Interviewer: The target is a bacterial Dopa 4,5-dioxygenase: MPHFPDYHAHVYFDPEEAEEAGALCKAMKDSLGIAMGRVHSRPVGPHPRGSCQMTIPADRIGEALEWMMLNRGRFTVFCHGNSGNDLADHTAHVMWLGPSEALDISQFLPR

The starting design is a nanobody: EVQLVESGGGLVQPGGSLRLSCAASGFTSNILVMAWYRQAPGKGRELVAGIAVNGNTAYADSVKGRFTISRDNAKNTLYLQMNSLRPEDTAVYYCAAIALDVPDPRKDKYYWGQGTLVTVSS

Predicted structure:
């Protein structure tokens, strides 16, 4: 049984790259018909840099991964499954297109 | 069954160093994070440092630059190297493991050691 009804892909970028990264995410949305989030020019949540989130249905993950391999260029993409367990989704259920980066996982740990 | 056994606590003078160890047994495939927490007398328990299965670490601001968390996967052992110790680091230090709950993978299951006392005093 599939554990991930959908996935997030976070395209990471430096502040001066925000327009280009936004254009990449828009192209992905237009090509695949998948949801695009806000373009955050500064780190939010666990993310180490500016990011833009794409939400990818489980039945589209193969197409989306191929599209990103062909089109992401220099942009690192952090992709993870959504299982309902945020800690697992940001530590174990992960894949990186490009070099991995350190996430801030402190918000997922018990106090 | 999962067991966490801490060692390495003791009495040390300010500016000194200690290395805590935590031997884990009973599982490793379900672990997402291993971490050190501490509880000072009269205070709540707080995260000191964590290391995830993917190698990412987190540190409390109060220990950044002084403490280093690491993991020896071959020995299934978690370490905390504590340098430049201060009296405010005095606490019982607990090893913790956070794992997927197999019956309900939307939930985490938490395992705790019994704790090891670190006293930083002249």
């Amino acid at each position: 049984m599939p554990h991930f009804p959908d996935y997030h892909a976070h395209v990471y970028f430096d502040p001066e790259e925000a327009e280009e990264a936004g254009a990449l995410c828009k192209a992905m949305k237009d090509s695949l018909g998948i949801a695009m989030g806000r373009v955050h020019s500064r780190p939010v949540g666990p993310h180490p840099r500016g990011s833009c989130q794409m939400t990818i249905p489980a039945d589209r993950i193969g197409e989306a991964l191929e599209w990103m391999m062909l089109n992401r260029g220099r942009f690192t993409v952090f992709c993870h499954g959504n299982s309902g367990n945020d800690l697992a989704d940001h530590t174990a259920h992960v894949m990186w297109l490009g070099p991995s980066e350190a996430l801030d996982i402190s918000q997922f740990l018990p106090r | 069954e999962v067991q966490l056994v801490e060692s390495g606590g003791g009495l040390v003078q300010p500016g000194g160093s200690l290395r805590l160890s935590c031997a884990a047994s009973g599982f490793t495939s379900n672990i997402l994070v291993m971490a050190w927490y501490r509880q000072a007398p009269g205070k709540g328990r707080e995260l000191v440092a964590g290391i995830a299965v993917n190698g990412n670490t987190a540190y409390a601001d109060s220990v950044k630059g002084r403490f280093t968390i690491s993991r020896d996967n071959a020995k299934n052992t978690l370490y905390l190297q504590m340098n430049s110790l201060r009296p405010e680091d005095t606490a019982v230090y607990y090893c913790a493991a956070i794992a997927l709950d197999v019956p309900d993978p939307r939930k985490d299951k938490y395992y705790w050691g019994q704790g090891t006392l670190v006293t930083v005093s002249s």

How does it sit on the target?

Designer: The structures and outcomes here all come from computational predictions of the interface, not from measurements. Numbering runs sequentially along each chain, with no antibody scheme.

The binder's L32, V33 and I98 gather around target L87, while CDR2 covers target T91 and A92. Framework residues Y37 and L47 meet the target's tail at P110 and L109, respectively, and CDR3 hydrogen-bonds to target N85.

Interviewer: Does the first mutation, R106K in CDR3, strengthen binding over the starting baseline?

Designer: No, predicted binding is about the same, so R106 stays. The arginine rests against target G84, whereas lysine only grazes the target's S83 to N85 loop. With the positive charge preserved, that packing seems to matter little.

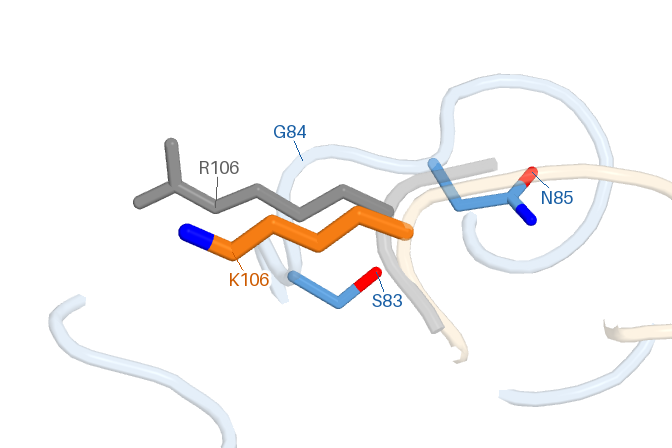
R106K beside target S83, G84 and N85, with the old side chain in gray, the new one in orange and target residues in blue. These views use one predicted model apiece and draw its polar contacts as dashes; a bond that most other predictions lack is treated as absent in the text.

Interviewer: How does binding shift, if at all, with N54G in CDR2?

Designer: It shifts upward in the prediction, and N54G joins the baseline. The asparagine lies against target T91 and hydrogen-bonds to its backbone. Glycine keeps no lasting contact, but binder N56 gains a hydrogen bond to the backbone of target L103. Glycine's conformational freedom may let the loop settle more favorably.

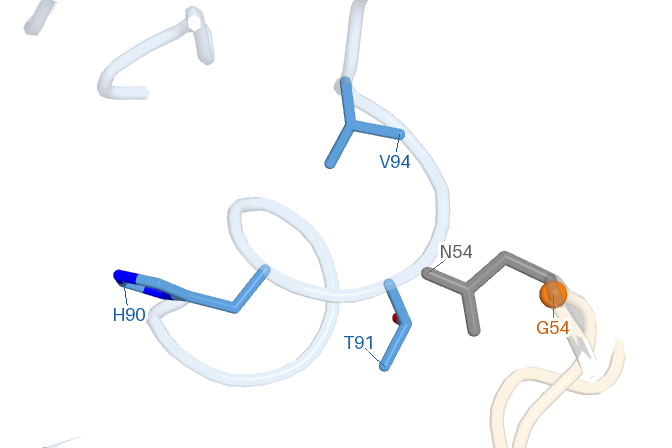
N54G with target H90, T91 and V94.

Interviewer: Would you expect A52Y, also in CDR2, to destabilise the complex?

Designer: Yes, severely, going by the prediction, so A52 stays. The alanine's methyl group sits against target T91, while the tyrosine variant cannot be placed reliably. There may be no room for an aromatic ring, though the uncertain structure cannot confirm that.

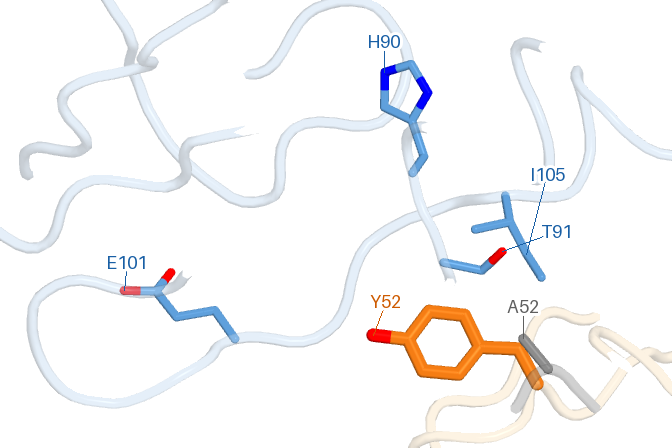
A52Y with target H90, T91, E101 and I105.

Interviewer: Does V53E+N56Y+I98M bind more strongly than the baseline?

Designer: No, predicted binding is far weaker, and none is kept. In CDR2, V53 nestles against target T91 and A92, which glutamate hardly reaches. Binder Y56 still touches target L103 but loses the backbone hydrogen bond and the contact with target A102.

In CDR3, M98 adds target L109 to its contacts. Binder R45 also bonds to the backbone of target R111, and binder D108 meets target L87. The CDR2 losses may outweigh these gains, but no single mutation can be blamed.

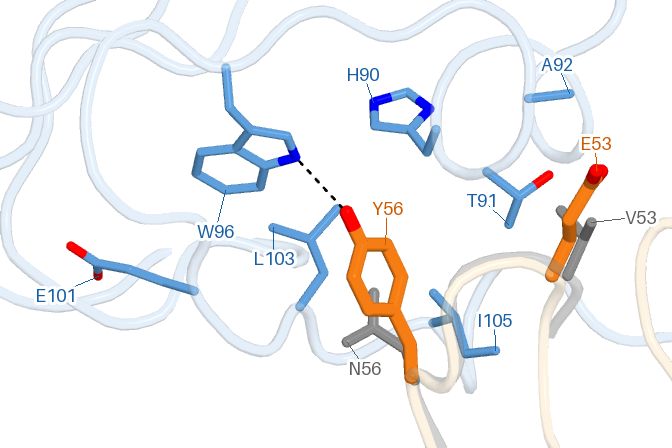
N56Y and V53E with target residues including T91, A92 and L103.

Interviewer: What happens to binding with D108L in CDR3?

Designer: Computed binding hardly shifts, and D108 remains. Aspartate hydrogen-bonds to target N85, while leucine leans on target L87 instead. A hydrophobic contact seems to compensate for the polar one.

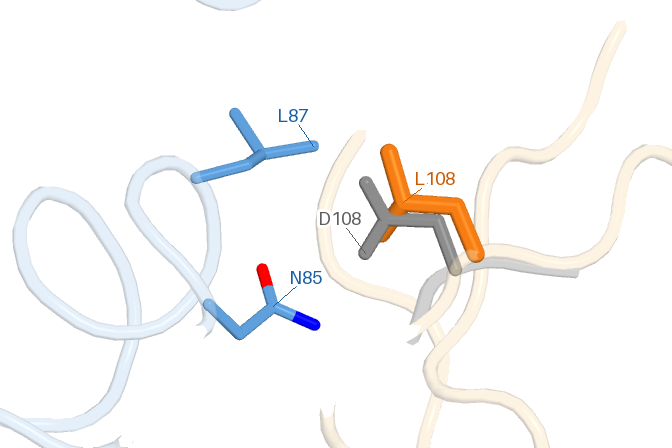
D108L with target N85 and L87.

Interviewer: Would V102I destabilise the complex?

Designer: No, predicted stability stays about level, so the baseline holds. Neither side chain at this CDR3 position engages the target consistently. Binder L100 picks up a contact with target A88, without evident benefit.

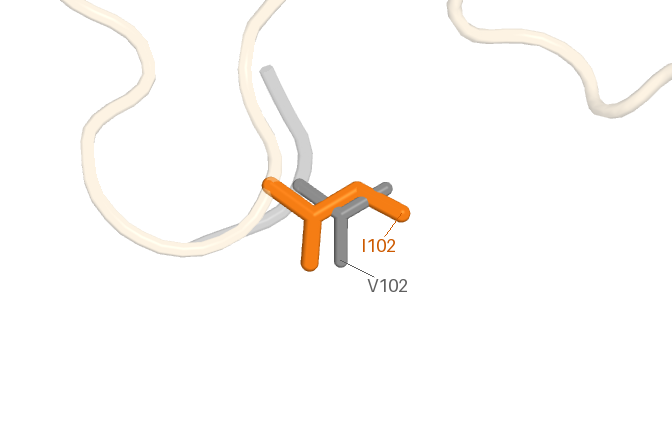
V102I, with no target residue near enough to draw.

Interviewer: Does I98L bring stronger binding?

Designer: No, modelled binding weakens, and I98 stays. Both isomers touch target L87 and P110, so the contacts don't explain the loss. Isoleucine branches at the beta carbon, close to the backbone, and that shape may fit better or steady the base of CDR3. A new contact between binder R106 and target S83 doesn't make up the difference.

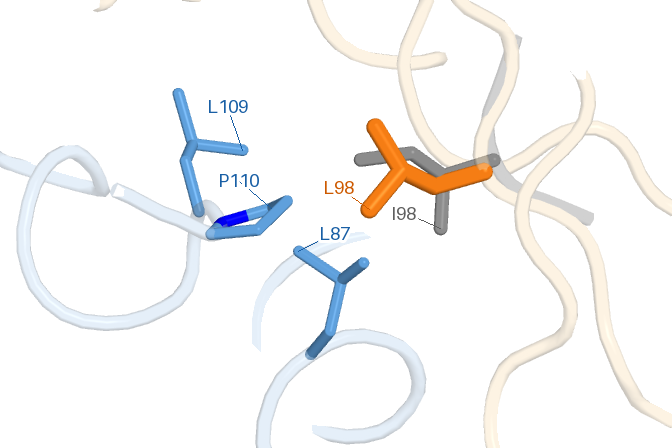
I98L with target L87, L109 and P110.

Interviewer: How does binding respond to A58I in CDR2?

Designer: It is predicted to rise, so the baseline becomes N54G+A58I. Alanine reaches only target S106, whereas isoleucine also meets target I105, plausibly burying more hydrophobic surface. Changes elsewhere may contribute: binder R45 hydrogen-bonds to the backbone of target R111, the backbone of binder K107 bonds to target N85, and binder D108 settles against target L87.

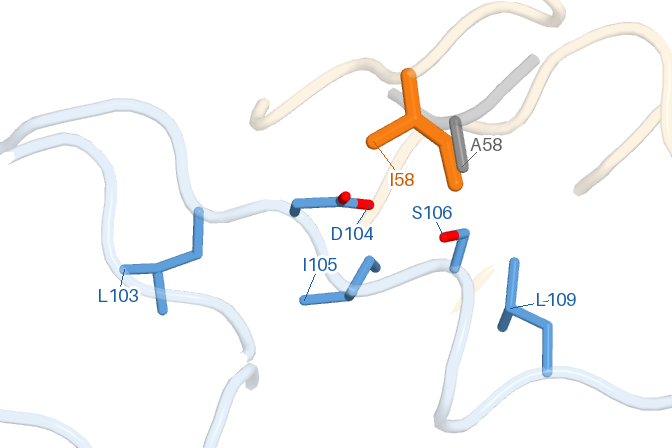
A58I with target L103, D104, I105, S106 and L109.

Interviewer: Would you expect V102S to make the complex less stable?

Designer: No, computed stability is much the same, and the mutation isn't adopted at this step. Serine, like valine, has no persistent target contact here, which may be why swapping a hydrophobic side chain for a polar one matters so little.

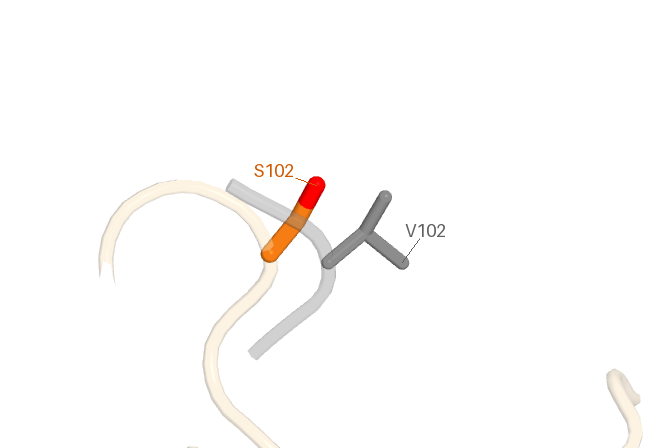
V102S, with no target residue close enough to show.

Interviewer: Does V102S+P103D+D108N, all in CDR3, improve on the baseline?

Designer: Yes, stronger binding is predicted, and all three are carried forward. Binder positions 102 and 103 make no steady contact before or after. Binder N108 keeps the hydrogen bond to target N85 but gives up the packing against target L87, so the contacts don't account for the gain. V102S alone is neutral, which suggests P103D, D108N or the combination, perhaps acting through loop shape.

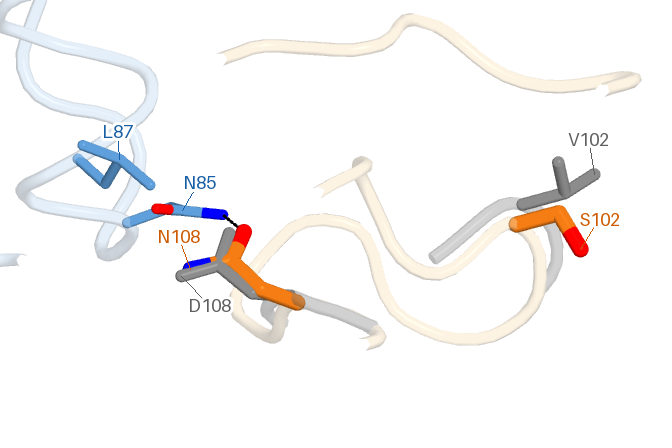
D108N and V102S with target N85 and L87.

Interviewer: Which way, if any, does P105N move binding?

Designer: Neither way appreciably in the prediction, so P105 stays. This CDR3 residue loses its contact with target H3 but retains the hydrogen bond to target N85. That bond uses the binder's backbone, which probably explains why it survives a different side chain.

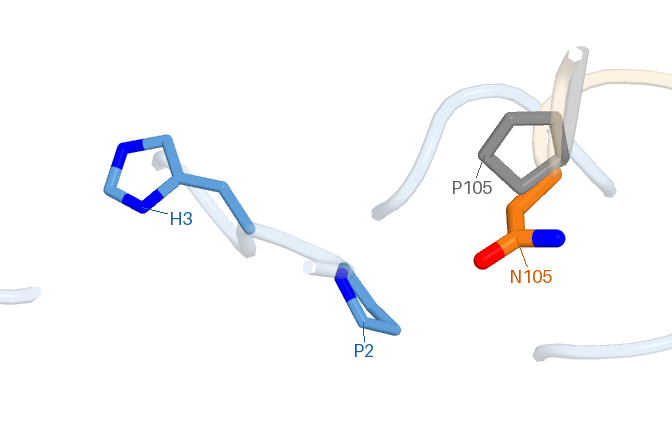
P105N with target P2 and H3.

Interviewer: Is I58S likely to destabilise the complex?

Designer: Yes, the modelled complex is less stable, and I58 is retained. Isoleucine lies against target I105 and S106, while serine merely brushes target D104 and S106. With alanine also trailing isoleucine, this position appears to favor a hydrophobic side chain long enough to reach target I105.

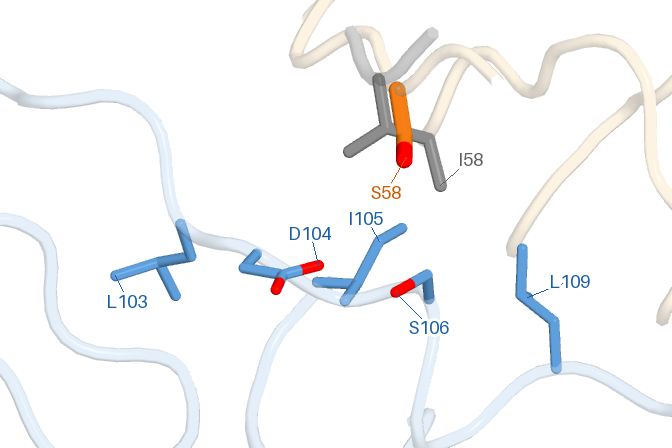
I58S with target L103, D104, I105, S106 and L109.

Interviewer: Does I98V give tighter binding?

Designer: No, predicted binding roughly matches the baseline, which keeps I98. Valine holds on to target L87 but no longer reaches target P110. Since leucine touches both and fares worse, beta branching seems more important here than reach.

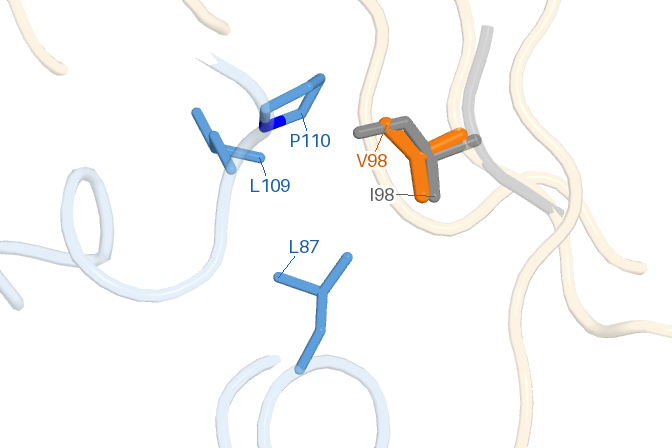
I98V with target L87, L109 and P110.

Interviewer: How does binding change, if at all, with L32I+V53L+I98L?

Designer: It drops sharply in the prediction, and the baseline stands. In CDR1, I32 preserves the contacts with target L87 and A88, and binder L98 still meets target L87 and P110. Binder L53 keeps target A92 but loses T91. I98L is unfavorable alone on an earlier baseline, so it probably contributes, but the effects of the other two can't be separated.

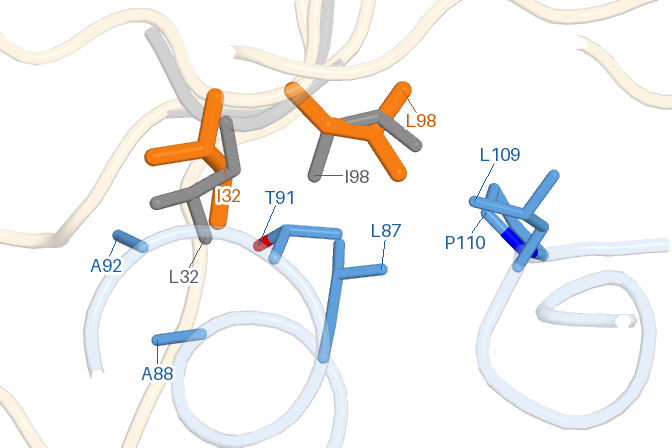
L32I and I98L with target residues including L87, A88 and P110.

Interviewer: Would you expect N108G to destabilise the complex?

Designer: Yes, predicted stability falls, so N108 stays. Glycine loses the hydrogen bond to target N85 and scarcely touches it, and binder R106 comes away from target G84. Leucine also lacks that bond but offers packing in exchange. Glycine offers none, and it may loosen the loop as well.

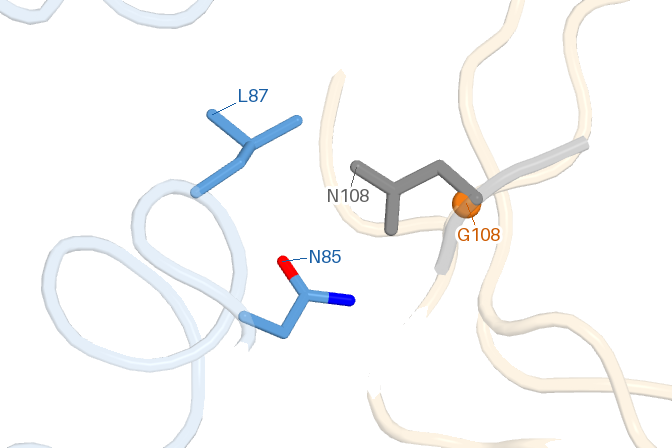
N108G with target N85 and L87.

Interviewer: Does Y110D in CDR3 strengthen binding?

Designer: No, computed binding is about equal, and Y110 remains. Tyrosine and aspartate both rest against target P110. Aromatic rings often pair well with proline, but this contact apparently doesn't require one.

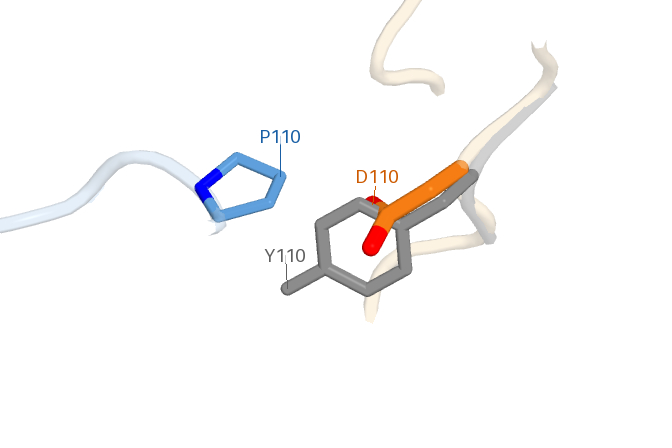
Y110D with target P110.

Interviewer: How does I98M+R106N+N108Y affect binding?

Designer: Predicted binding falls steeply, and none of these CDR3 mutations is kept. Binder M98 still touches target L87 and P110. Binder N106 only skims target S83 to N85, where arginine sits against G84. Binder Y108 presses on target N85 and L87 but loses the hydrogen bond. Lost beta branching at 98 or extra bulk at 108 could be responsible, though this step isolates neither.

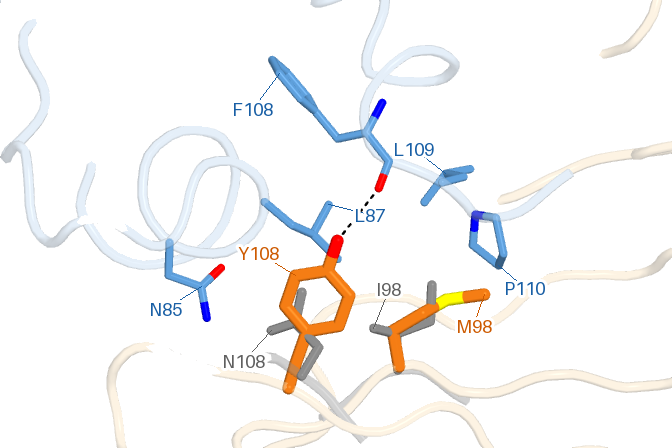
I98M and N108Y with target N85, L87, F108, L109 and P110.

Interviewer: Which design comes out best overall?

Designer: The one carrying N54G+A58I+V102S+P103D+D108N. It is predicted to bind far better than the start, with a confidently modelled interface.

Its sequence is: EVQLVESGGGLVQPGGSLRLSCAASGFTSNILVMAWYRQAPGKGRELVAGIAVGGNTIYADSVKGRFTISRDNAKNTLYLQMNSLRPEDTAVYYCAAIALDSDDPRKNKYYWGQGTLVTVSS

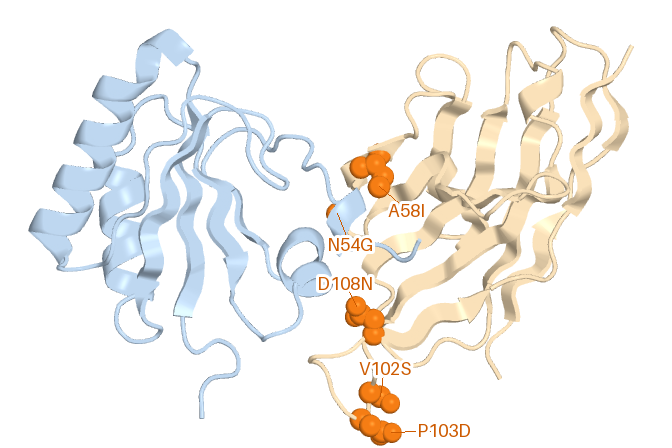
The whole final complex, with the target in pale blue, the binder in pale orange and side chains that differ from the start as orange spheres.

Interviewer: What does this target want from a binder?

Designer: The predictions favor closely fitted hydrophobic side chains around target L87, L109 and P110, supplied by binder L32, V33, Y37, L47 and I98. At binder position 98 they prefer beta branching, with isoleucine or valine. Binder Y37 and R45 add hydrogen bonds to the backbone of the target's tail.

In CDR2, they favor a small residue at 52, glycine at 54 and a larger hydrophobic one at 58. The best design also retains V53 against target T91 and A92, and N56 bonded to the backbone of target L103.

In CDR3, the backbones of P105 and K107 hydrogen-bond to target N85, and position 108 appears to need a side chain that engages that area, as asparagine does. Binder positions 102, 105, 106 and 110 tolerate the single mutations tried.

On the binder, the predictions argue against tyrosine at 52, serine at 58, leucine at 98 and glycine at 108. They also caution against changing several contacting residues at once, since even a variant that gains contacts can fare much worse.